# A nanobody on the helical surface of a (d)CMP kinase

The surface this nanobody covers on the (d)CMP kinase of Frisingicoccus sp. is built mostly from helices, with a few loops between them. It mixes aromatic and aliphatic patches with charged side chains. All complexes described here are computer models, and the binding outcomes drawn from them are predictions, not measurements.

Target sequence: MIITIDGYSCQGKSYVGRALAEEMGLEFLATGRLVRYVAFLFNQLQDGISDTEVLLQKAVEIMKSTAVCDIVNCEYLETEETERTLKITSEYPFVFEQVVRVIRAYAADRDIVLDGRFTFNIFPHAHRSYYFRSSVQRRASLEVSSKNMSYDEALRYIAFRDSFEKQYDLPERVQIIDLAPDIRAGDLIQYLKNDIRNEG

Starting nanobody: QVQLVESGGGLVQAGGSLRLSCAASGSIFGINLTGWYRQAPGKQRELVAAIASGGGTFYADSVKGRFTISRDNAKNTVYLQMNSLKPGDTAVYYCNLELRLPLLPLDYWGQGTQVTVSS

Computed backbone of the complex, before any changes:
Amino acid sequence: MIITIDGYSCQGKSYVGRALAEEMGLEFLATGRLVRYVAFLFNQLQDGISDTEVLLQKAVEIMKSTAVCDIVNCEYLETEETERTLKITSEYPFVFEQVVRVIRAYAADRDIVLDGRFTFNIFPHAHRSYYFRSSVQRRASLEVSSKNMSYDEALRYIAFRDSFEKQYDLPERVQIIDLAPDIRAGDLIQYLKNDIRNEG
Amino acid sequence: QVQLVESGGGLVQAGGSLRLSCAASGSIFGINLTGWYRQAPGKQRELVAAIASGGGTFYADSVKGRFTISRDNAKNTVYLQMNSLKPGDTAVYYCNLELRLPLLPLDYWGQGTQVTVSS
Repeated sequence: MIITIDGYSCQGKSYVGRALAEEMGLEFLATGRLVRYVAFLFNQLQDGISDTEVLLQKAVEIMKSTAVCDIVNCEYLETEETERTLKITSEYPFVFEQVVRVIRAYAADRDIVLDGRFTFNIFPHAHRSYYFRSSVQRRASLEVSSKNMSYDEALRYIAFRDSFEKQYDLPERVQIIDLAPDIRAGDLIQYLKNDIRNEG
Repeated sequence: QVQLVESGGGLVQAGGSLRLSCAASGSIFGINLTGWYRQAPGKQRELVAAIASGGGTFYADSVKGRFTISRDNAKNTVYLQMNSLKPGDTAVYYCNLELRLPLLPLDYWGQGTQVTVSS
């Protein structure tokens, strides 16, 4: 059984995904940690080699030979140094391609919840695919503060963003979960458990 | 490495025009969103205009009707045409590029270009 939980950095998404996996006896994988591990290895491998692609290829080969449980438990994936290196990895599509292959191979024989942004594309035959989206009110409040705009401007910006994102039509099989501002994690987890257990 | 280089800033009289450019160097993959922000001394940075790779646009109310954002995909360059400039438009203008990668979103900032509108 494969479950995908995707969406932009929604507060509590990874918490809900991990708690859901625990309560249902499923494994949990935060897929972004594999890309972060390649970036971390790149930083560790800088010992006189100046070719970025060669270093990334070497980091990718080490990642491929590392047990996924050791990758996801690595302590240093959330550092500023790793964040800076992630921008370098974005210039090299083969890094992403190899991470996807590792994710696909790992999940093939497992009952697992995958947490990411577009993991529903990796597993088109997942048992359930969810896309978490913050409420319009919460998103507008964040845009007011982060972009110094009025609330009405923030609503127009959100409409612009949503129209732009609709160009990448989510497959019909992907359920959009609109997170109410006052939603409790426990209630959401219970809803998802009931939906996953529903054969229809 | 992706780098953003803003150009076209300068000193202009009120009522005048400037055209800002944001040129992206390096390899850019997939779908992206480019925004122009500005920050006046002592003020919070604010979004001025944005353009999506599919052509959709957004404008702040303070610049609507005066500013036009556009893109040249062949040159990986986004432009901000600023007409009917006012002293209140005086700020450092920053370009931001948001890349939508399948597993990880990344964004980049330019160093900024000064626009000064004299009365």

Residues are numbered sequentially along each chain, with no antibody numbering scheme. The binder's CDR2 and nearby framework lie against target R156, Y157, F160 and F164. CDR3 reaches target V35, L86, F96 and loop residue R117, while CDR1 touches target P93, F164 and Y168. Each variant is built on and compared with the baseline, the best design so far.

## F58->Y/L101->Q

Introduced into this binder, F58->Y/L101->Q is predicted to be neutral for binding. In CDR2, tyrosine keeps the phenylalanine's contacts with target R156, Y157 and F160, though it loses M149. In CDR3, L101 rests against target S90, whereas glutamine only grazes S90 and F96. Keeping a ring at 58 plausibly preserves most of the fit. The starting design remains the baseline.

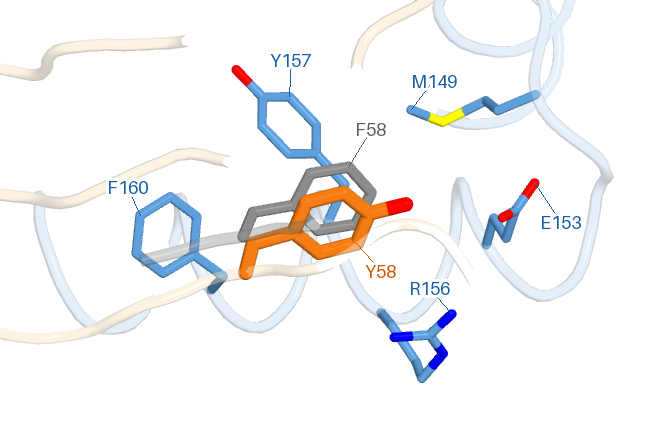
F58->Y beside target M149, R156, Y157 and F160, with the old side chain gray, the new one orange and target residues blue. In every panel, a dashed line is a polar contact in that particular model; the text counts only contacts that most of the models share.

## S27->T/N32->Y/L103->Y/D107->Y

If the binder takes on S27->T/N32->Y/L103->Y/D107->Y, its engagement with the target will likely be severely impaired. No reliable complex emerges. Binder S27, N32 and D107 hardly touch the target in the baseline, but L103 in CDR3 sits against target V35, F96 and V99. A large, polar-tipped tyrosine may fit that hydrophobic patch poorly, although any of the mutations could be responsible. None is kept.

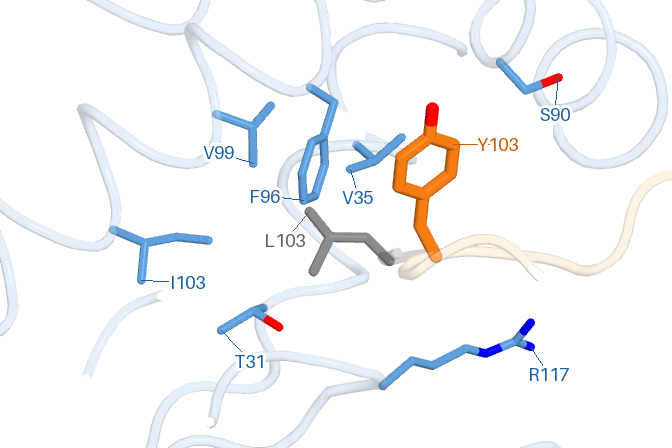
L103->Y with target V35, F96, V99 and neighboring residues.

## N32->F/F58->D/L103->M/L104->Q

The N32->F/F58->D/L103->M/L104->Q mutant should bind far less avidly than the baseline. Its placement is too uncertain to read new contacts. Aspartate removes the binder's ring from target Y157 and F160, and glutamine puts a polar group where CDR3 leucine meets target L86. Lost hydrophobic contact is a reasonable explanation, but the changes at 32 and 103 may also contribute. The set is dropped.

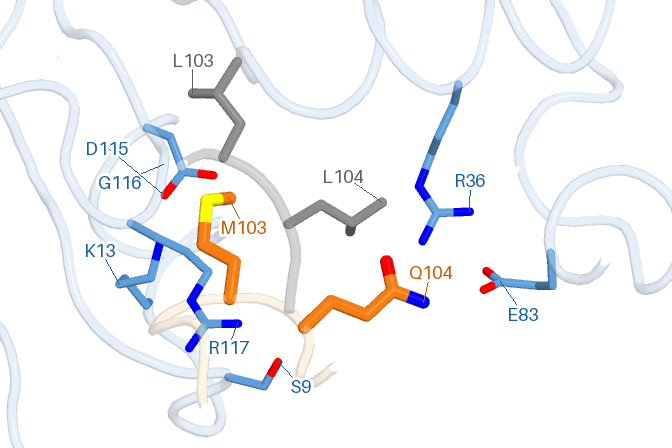
L103->M/L104->Q laid onto the earlier design's pose, near target R36, E83, D115 and R117.

## G54->H/Y59->P/E98->N/R100->L

With G54->H/Y59->P/E98->N/R100->L introduced, predicted affinity falls sharply, and the model finds no dependable binding position. In CDR3, asparagine cannot reproduce the salt bridge from E98 to target R161, and leucine cannot make R100's hydrogen bond to target Y8. In CDR2, proline may distort the backbone that bonds to target R156, while G54 has no steady contact to lose. These effects cannot be separated, and the baseline stands.

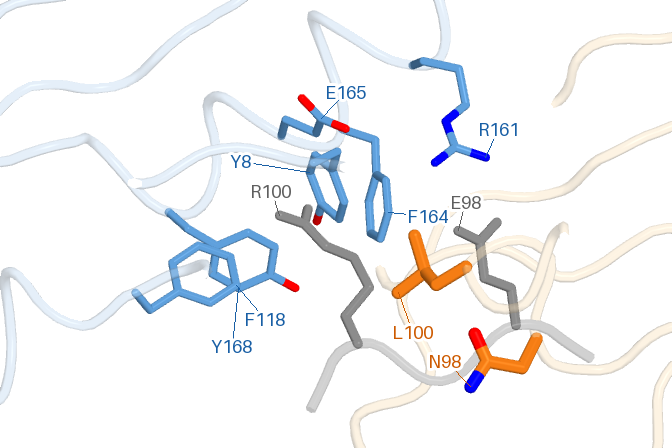
R100->L/E98->N laid onto the earlier design's pose, with target Y8, R161, F164 and E165.

## A52->Y/L101->I/L103->V/L104->F

Assuming the binder acquires A52->Y/L101->I/L103->V/L104->F, the complex is expected to be about as stable as before. Y52 in CDR2 retains target F160 and F164 and adds a hydrogen bond to R161. In CDR3, I101 still meets target S90, the shorter V103 keeps only F96, and F104 reaches V35 as well as L86. Elsewhere, the binder's N-terminus loses its backbone bonds to target E91, and binder F29 leaves P93. Gains and losses appear to cancel, and the mutations are not adopted.

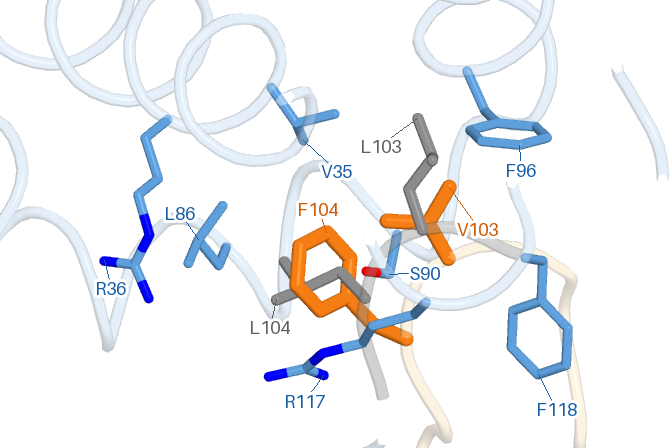
L103->V/L104->F among target V35, L86, S90 and F96.

## R100->W

R100->W is predicted to enhance affinity. The CDR3 arginine hydrogen-bonds to target Y8 and touches F164 and E165, but it holds a positive charge near target R117. Tryptophan gives up that bond, stays in contact with Y8, F164 and E165, and adds F118 and Y168. Binder L103 also gains a backbone bond to R117.

The gain belongs to this single mutation. A broad, uncharged ring probably suits the aromatic surroundings while relieving repulsion. Leucine also removes the charge, but its accompanying mutations obscure whether that alone helps. W100 enters the baseline.

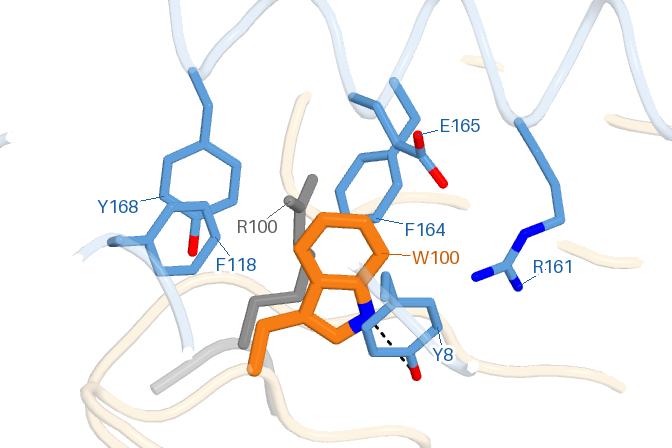
R100->W surrounded by target Y8, F118, F164, E165 and Y168.

## F29->W/I31->P

In this binder, F29->W/I31->P is a neutral change for predicted binding. Both positions lie in CDR1. Tryptophan keeps the phenylalanine's contacts with target S90, E91, P93 and F96 and adds a hydrogen bond to the S90 backbone. Proline meets target F164 and Y168 as isoleucine does. Binder S27 gains a backbone bond to E91, while binder P102 loses F96. The added bonds bring no clear advantage, so the baseline is unchanged.

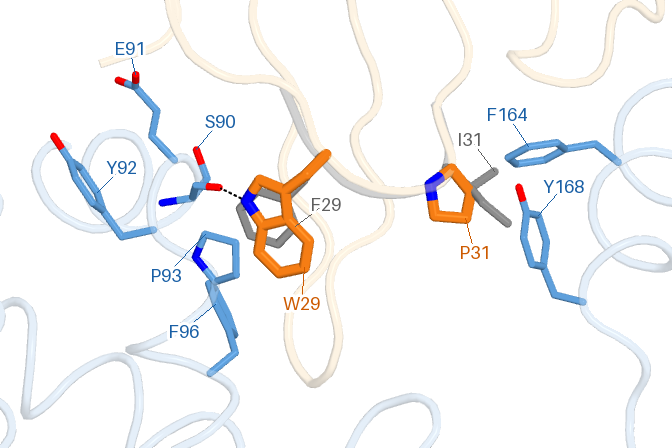
F29->W/I31->P with target S90, P93, F96, F164 and Y168.

## F29->W/G56->D

If the binder takes on F29->W/G56->D, its engagement will likely be preserved. W29 again bonds to the backbone of target S90 and touches P93 and F96, although it loses E91. In CDR2, G56 only brushes target F160, whereas aspartate lies against it and hydrogen-bonds to S163. Binder P102 again leaves F96. Exposed hydrogen bonds compete with water, which may limit their value. The pair is not carried forward.

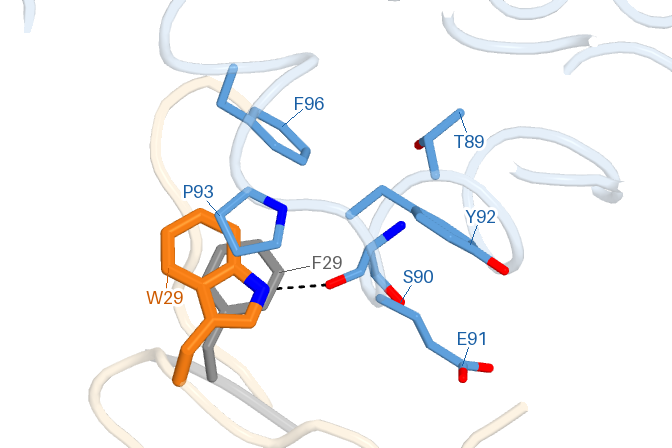
F29->W beside target S90, E91, P93 and F96.

## T57->A/Y59->L

The T57->A/Y59->L mutant should bind much as the baseline does. CDR2 position 57 has only glancing contact with target F160 either way. Position 59 bonds to target R156 through its backbone, which leucine supplies as well as tyrosine. Neither side chain seems important to recognition, although binder L33 loses contact with target F164. The baseline stays.

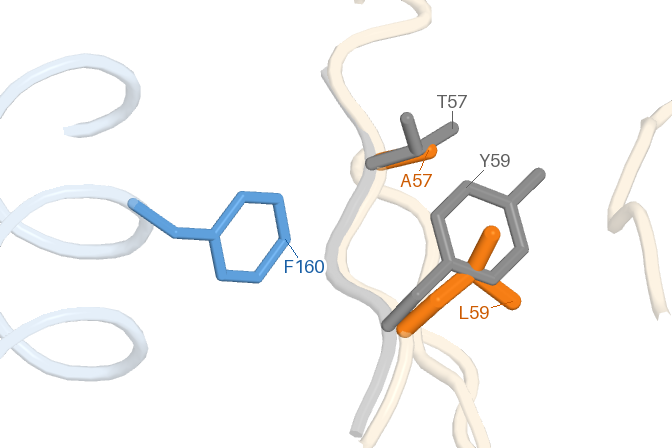
Y59->L/T57->A near target F160.

## G56->D/P105->T

With G56->D/P105->T introduced, computed affinity rises. D56 again meets target F160 and bonds to S163. In CDR3, P105 simply rests against target R117, whereas threonine hydrogen-bonds to it. Binder L104 gains target F96, while L103 loses its backbone bond to R117 and F29 loses target E91.

A polar partner plausibly suits the arginine, and removing proline may let the loop settle differently. Since D56 also appears in a neutral pair, T105 is a tempting explanation, but neither is tested alone. Both join the baseline.

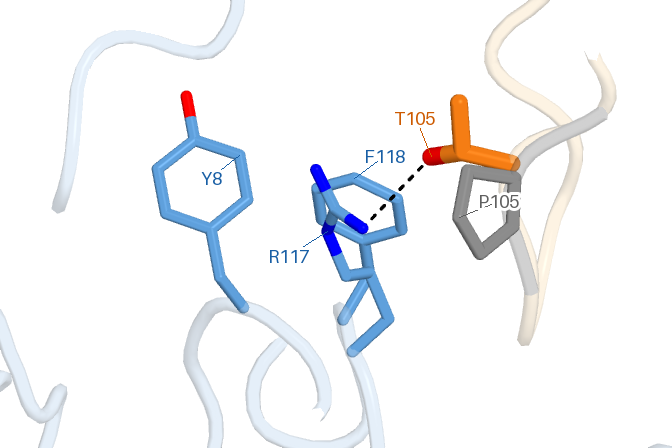
P105->T beside target Y8, R117 and F118.

## A52->L/F58->S/E98->Y/L106->M

Assuming the binder acquires A52->L/F58->S/E98->Y/L106->M, the complex is expected to be much less stable. No trustworthy arrangement is found. Serine strips away the CDR2 ring that covers target M149, R156, Y157 and F160, and tyrosine removes the charge that pairs with target R161. Either loss could matter, as could the changes at binder 52, beside F160 and F164, and 106, beside L86. All are discarded.

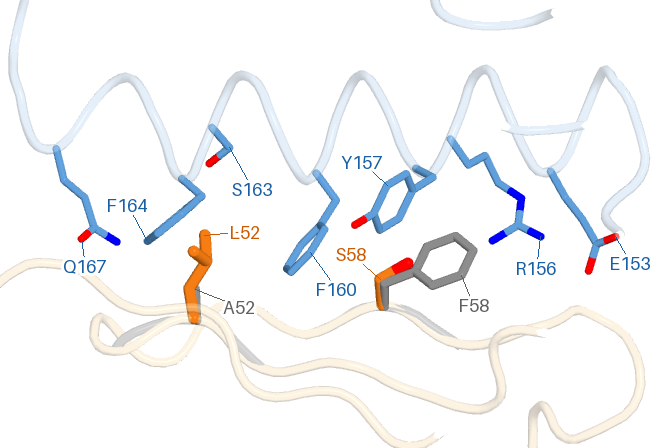
F58->S/A52->L laid onto the earlier design's pose, with target R156, Y157, F160 and F164.

## F29->W/I31->P/A52->S/Y108->W

The prediction for F29->W/I31->P/A52->S/Y108->W is higher affinity. W29 adds its bond to the backbone of target S90, P31 keeps target F164 and Y168, and S52 keeps F160 and F164. At the end of CDR3, tryptophan gives up the tyrosine's hydrogen bonds to target K87 and S90 but lies against both. Binder S27 gains contact with target E91 as V2 loses its bond there.

The larger ring at 108 may cover the helix better. However, the CDR1 pair is neutral on an earlier baseline, and the contacts do not identify the source of the gain. The whole set is carried forward.

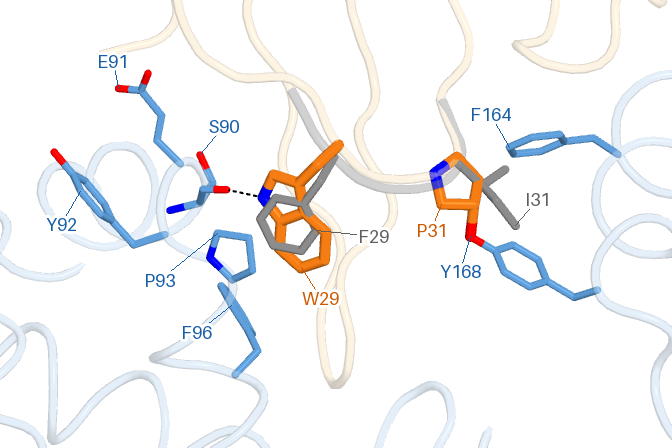
F29->W/I31->P against target S90, E91, P93, F96, F164 and Y168.

## L99->Y

Introduced into this binder, L99->Y is a predicted setback for binding. The CDR3 leucine scarcely reaches target S90, and tyrosine makes fuller contact with it. That change does not explain the loss, though the ring might disturb the shape of the loop. L99 is retained.

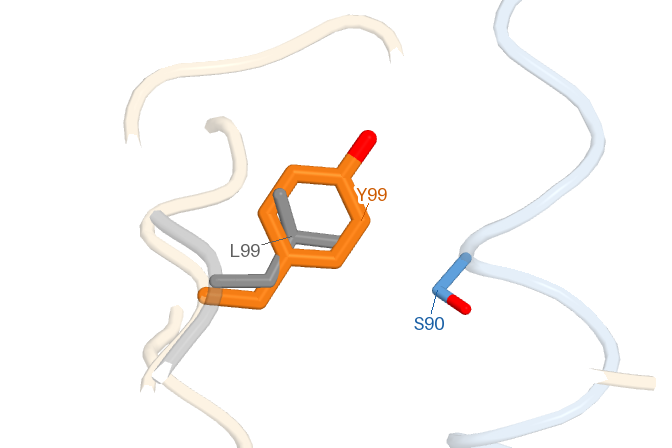
L99->Y next to target S90.

## S53->G/G54->K/L103->T/D107->Q

If the binder takes on S53->G/G54->K/L103->T/D107->Q, its engagement will likely be greatly impaired. In CDR2, G53 loses a faint contact with target F164, while K54 bonds to the backbone of target Q167. Q107 preserves a backbone bond to target K87. The smaller, polar T103 abandons target V35, V99 and I103 and touches only T31. Vacating that hydrophobic patch is a plausible cause, though unproven, as binder S52 and L101 also lose contacts. The baseline holds.

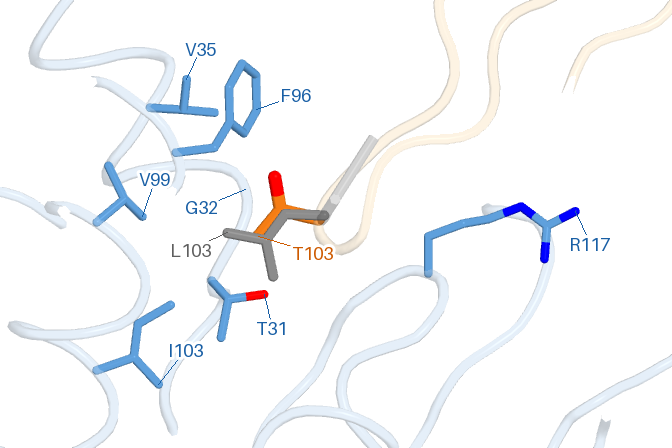
L103->T with target T31, V35, V99 and I103.

## L101->W

The L101->W mutant should bind far less avidly than the baseline. Tryptophan keeps the CDR3 leucine's contacts with target S90 and F96 and adds T89. However, binder W29 loses F96, and binder S27 loses its hold on target E91. The new ring may crowd CDR1 away from this shared surface, consistent with the smaller glutamine and isoleucine being tolerated in earlier combinations. L101 stays.

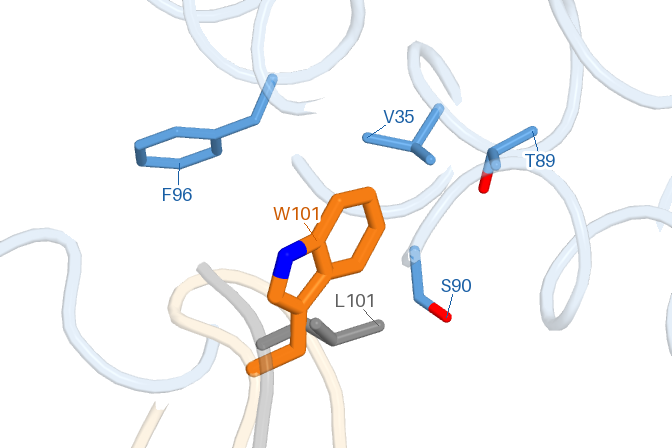
L101->W among target V35, T89, S90 and F96.

## The resulting design

The best design carries F29->W/I31->P/A52->S/G56->D/R100->W/P105->T/Y108->W. It is predicted to bind far better than the starting nanobody, with a confidently modeled interface. The bond from binder T105 to target R117 is not evident in this final model, so its role remains uncertain.

Final nanobody: QVQLVESGGGLVQAGGSLRLSCAASGSIWGPNLTGWYRQAPGKQRELVAAISSGGDTFYADSVKGRFTISRDNAKNTVYLQMNSLKPGDTAVYYCNLELWLPLLTLDWWGQGTQVTVSS

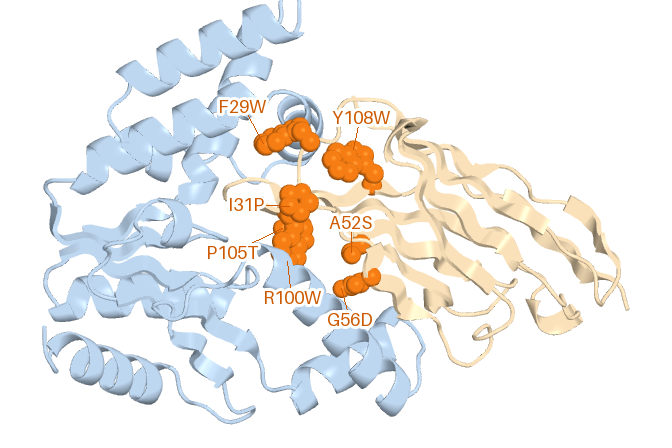
The final complex, with the target pale blue, the binder pale orange and side chains that differ from the start as orange spheres.

## What this target wants from a binder

The predictions most clearly favor a large, uncharged aromatic at binder 100, against target F118, F164 and Y168. More tentatively, they favor a ring at 58 over target Y157 and F160, hydrophobic side chains at 103 and 104 facing the patch around V35, F96 and V99, and an acid at 98 opposite R161. Backbone bonds from binder 47 and 59 to target K147 and R156 complete that side of the interface.

Binder W29, P31, S52, D56, T105 and W108 are favored in combination, with no individual benefit established. The models disfavor tyrosine at 99 and especially tryptophan at 101, even though both add contact. Small polar residues at 58 or 103 and replacements of E98 appear only in combinations predicted to bind much worse, so they too are best avoided.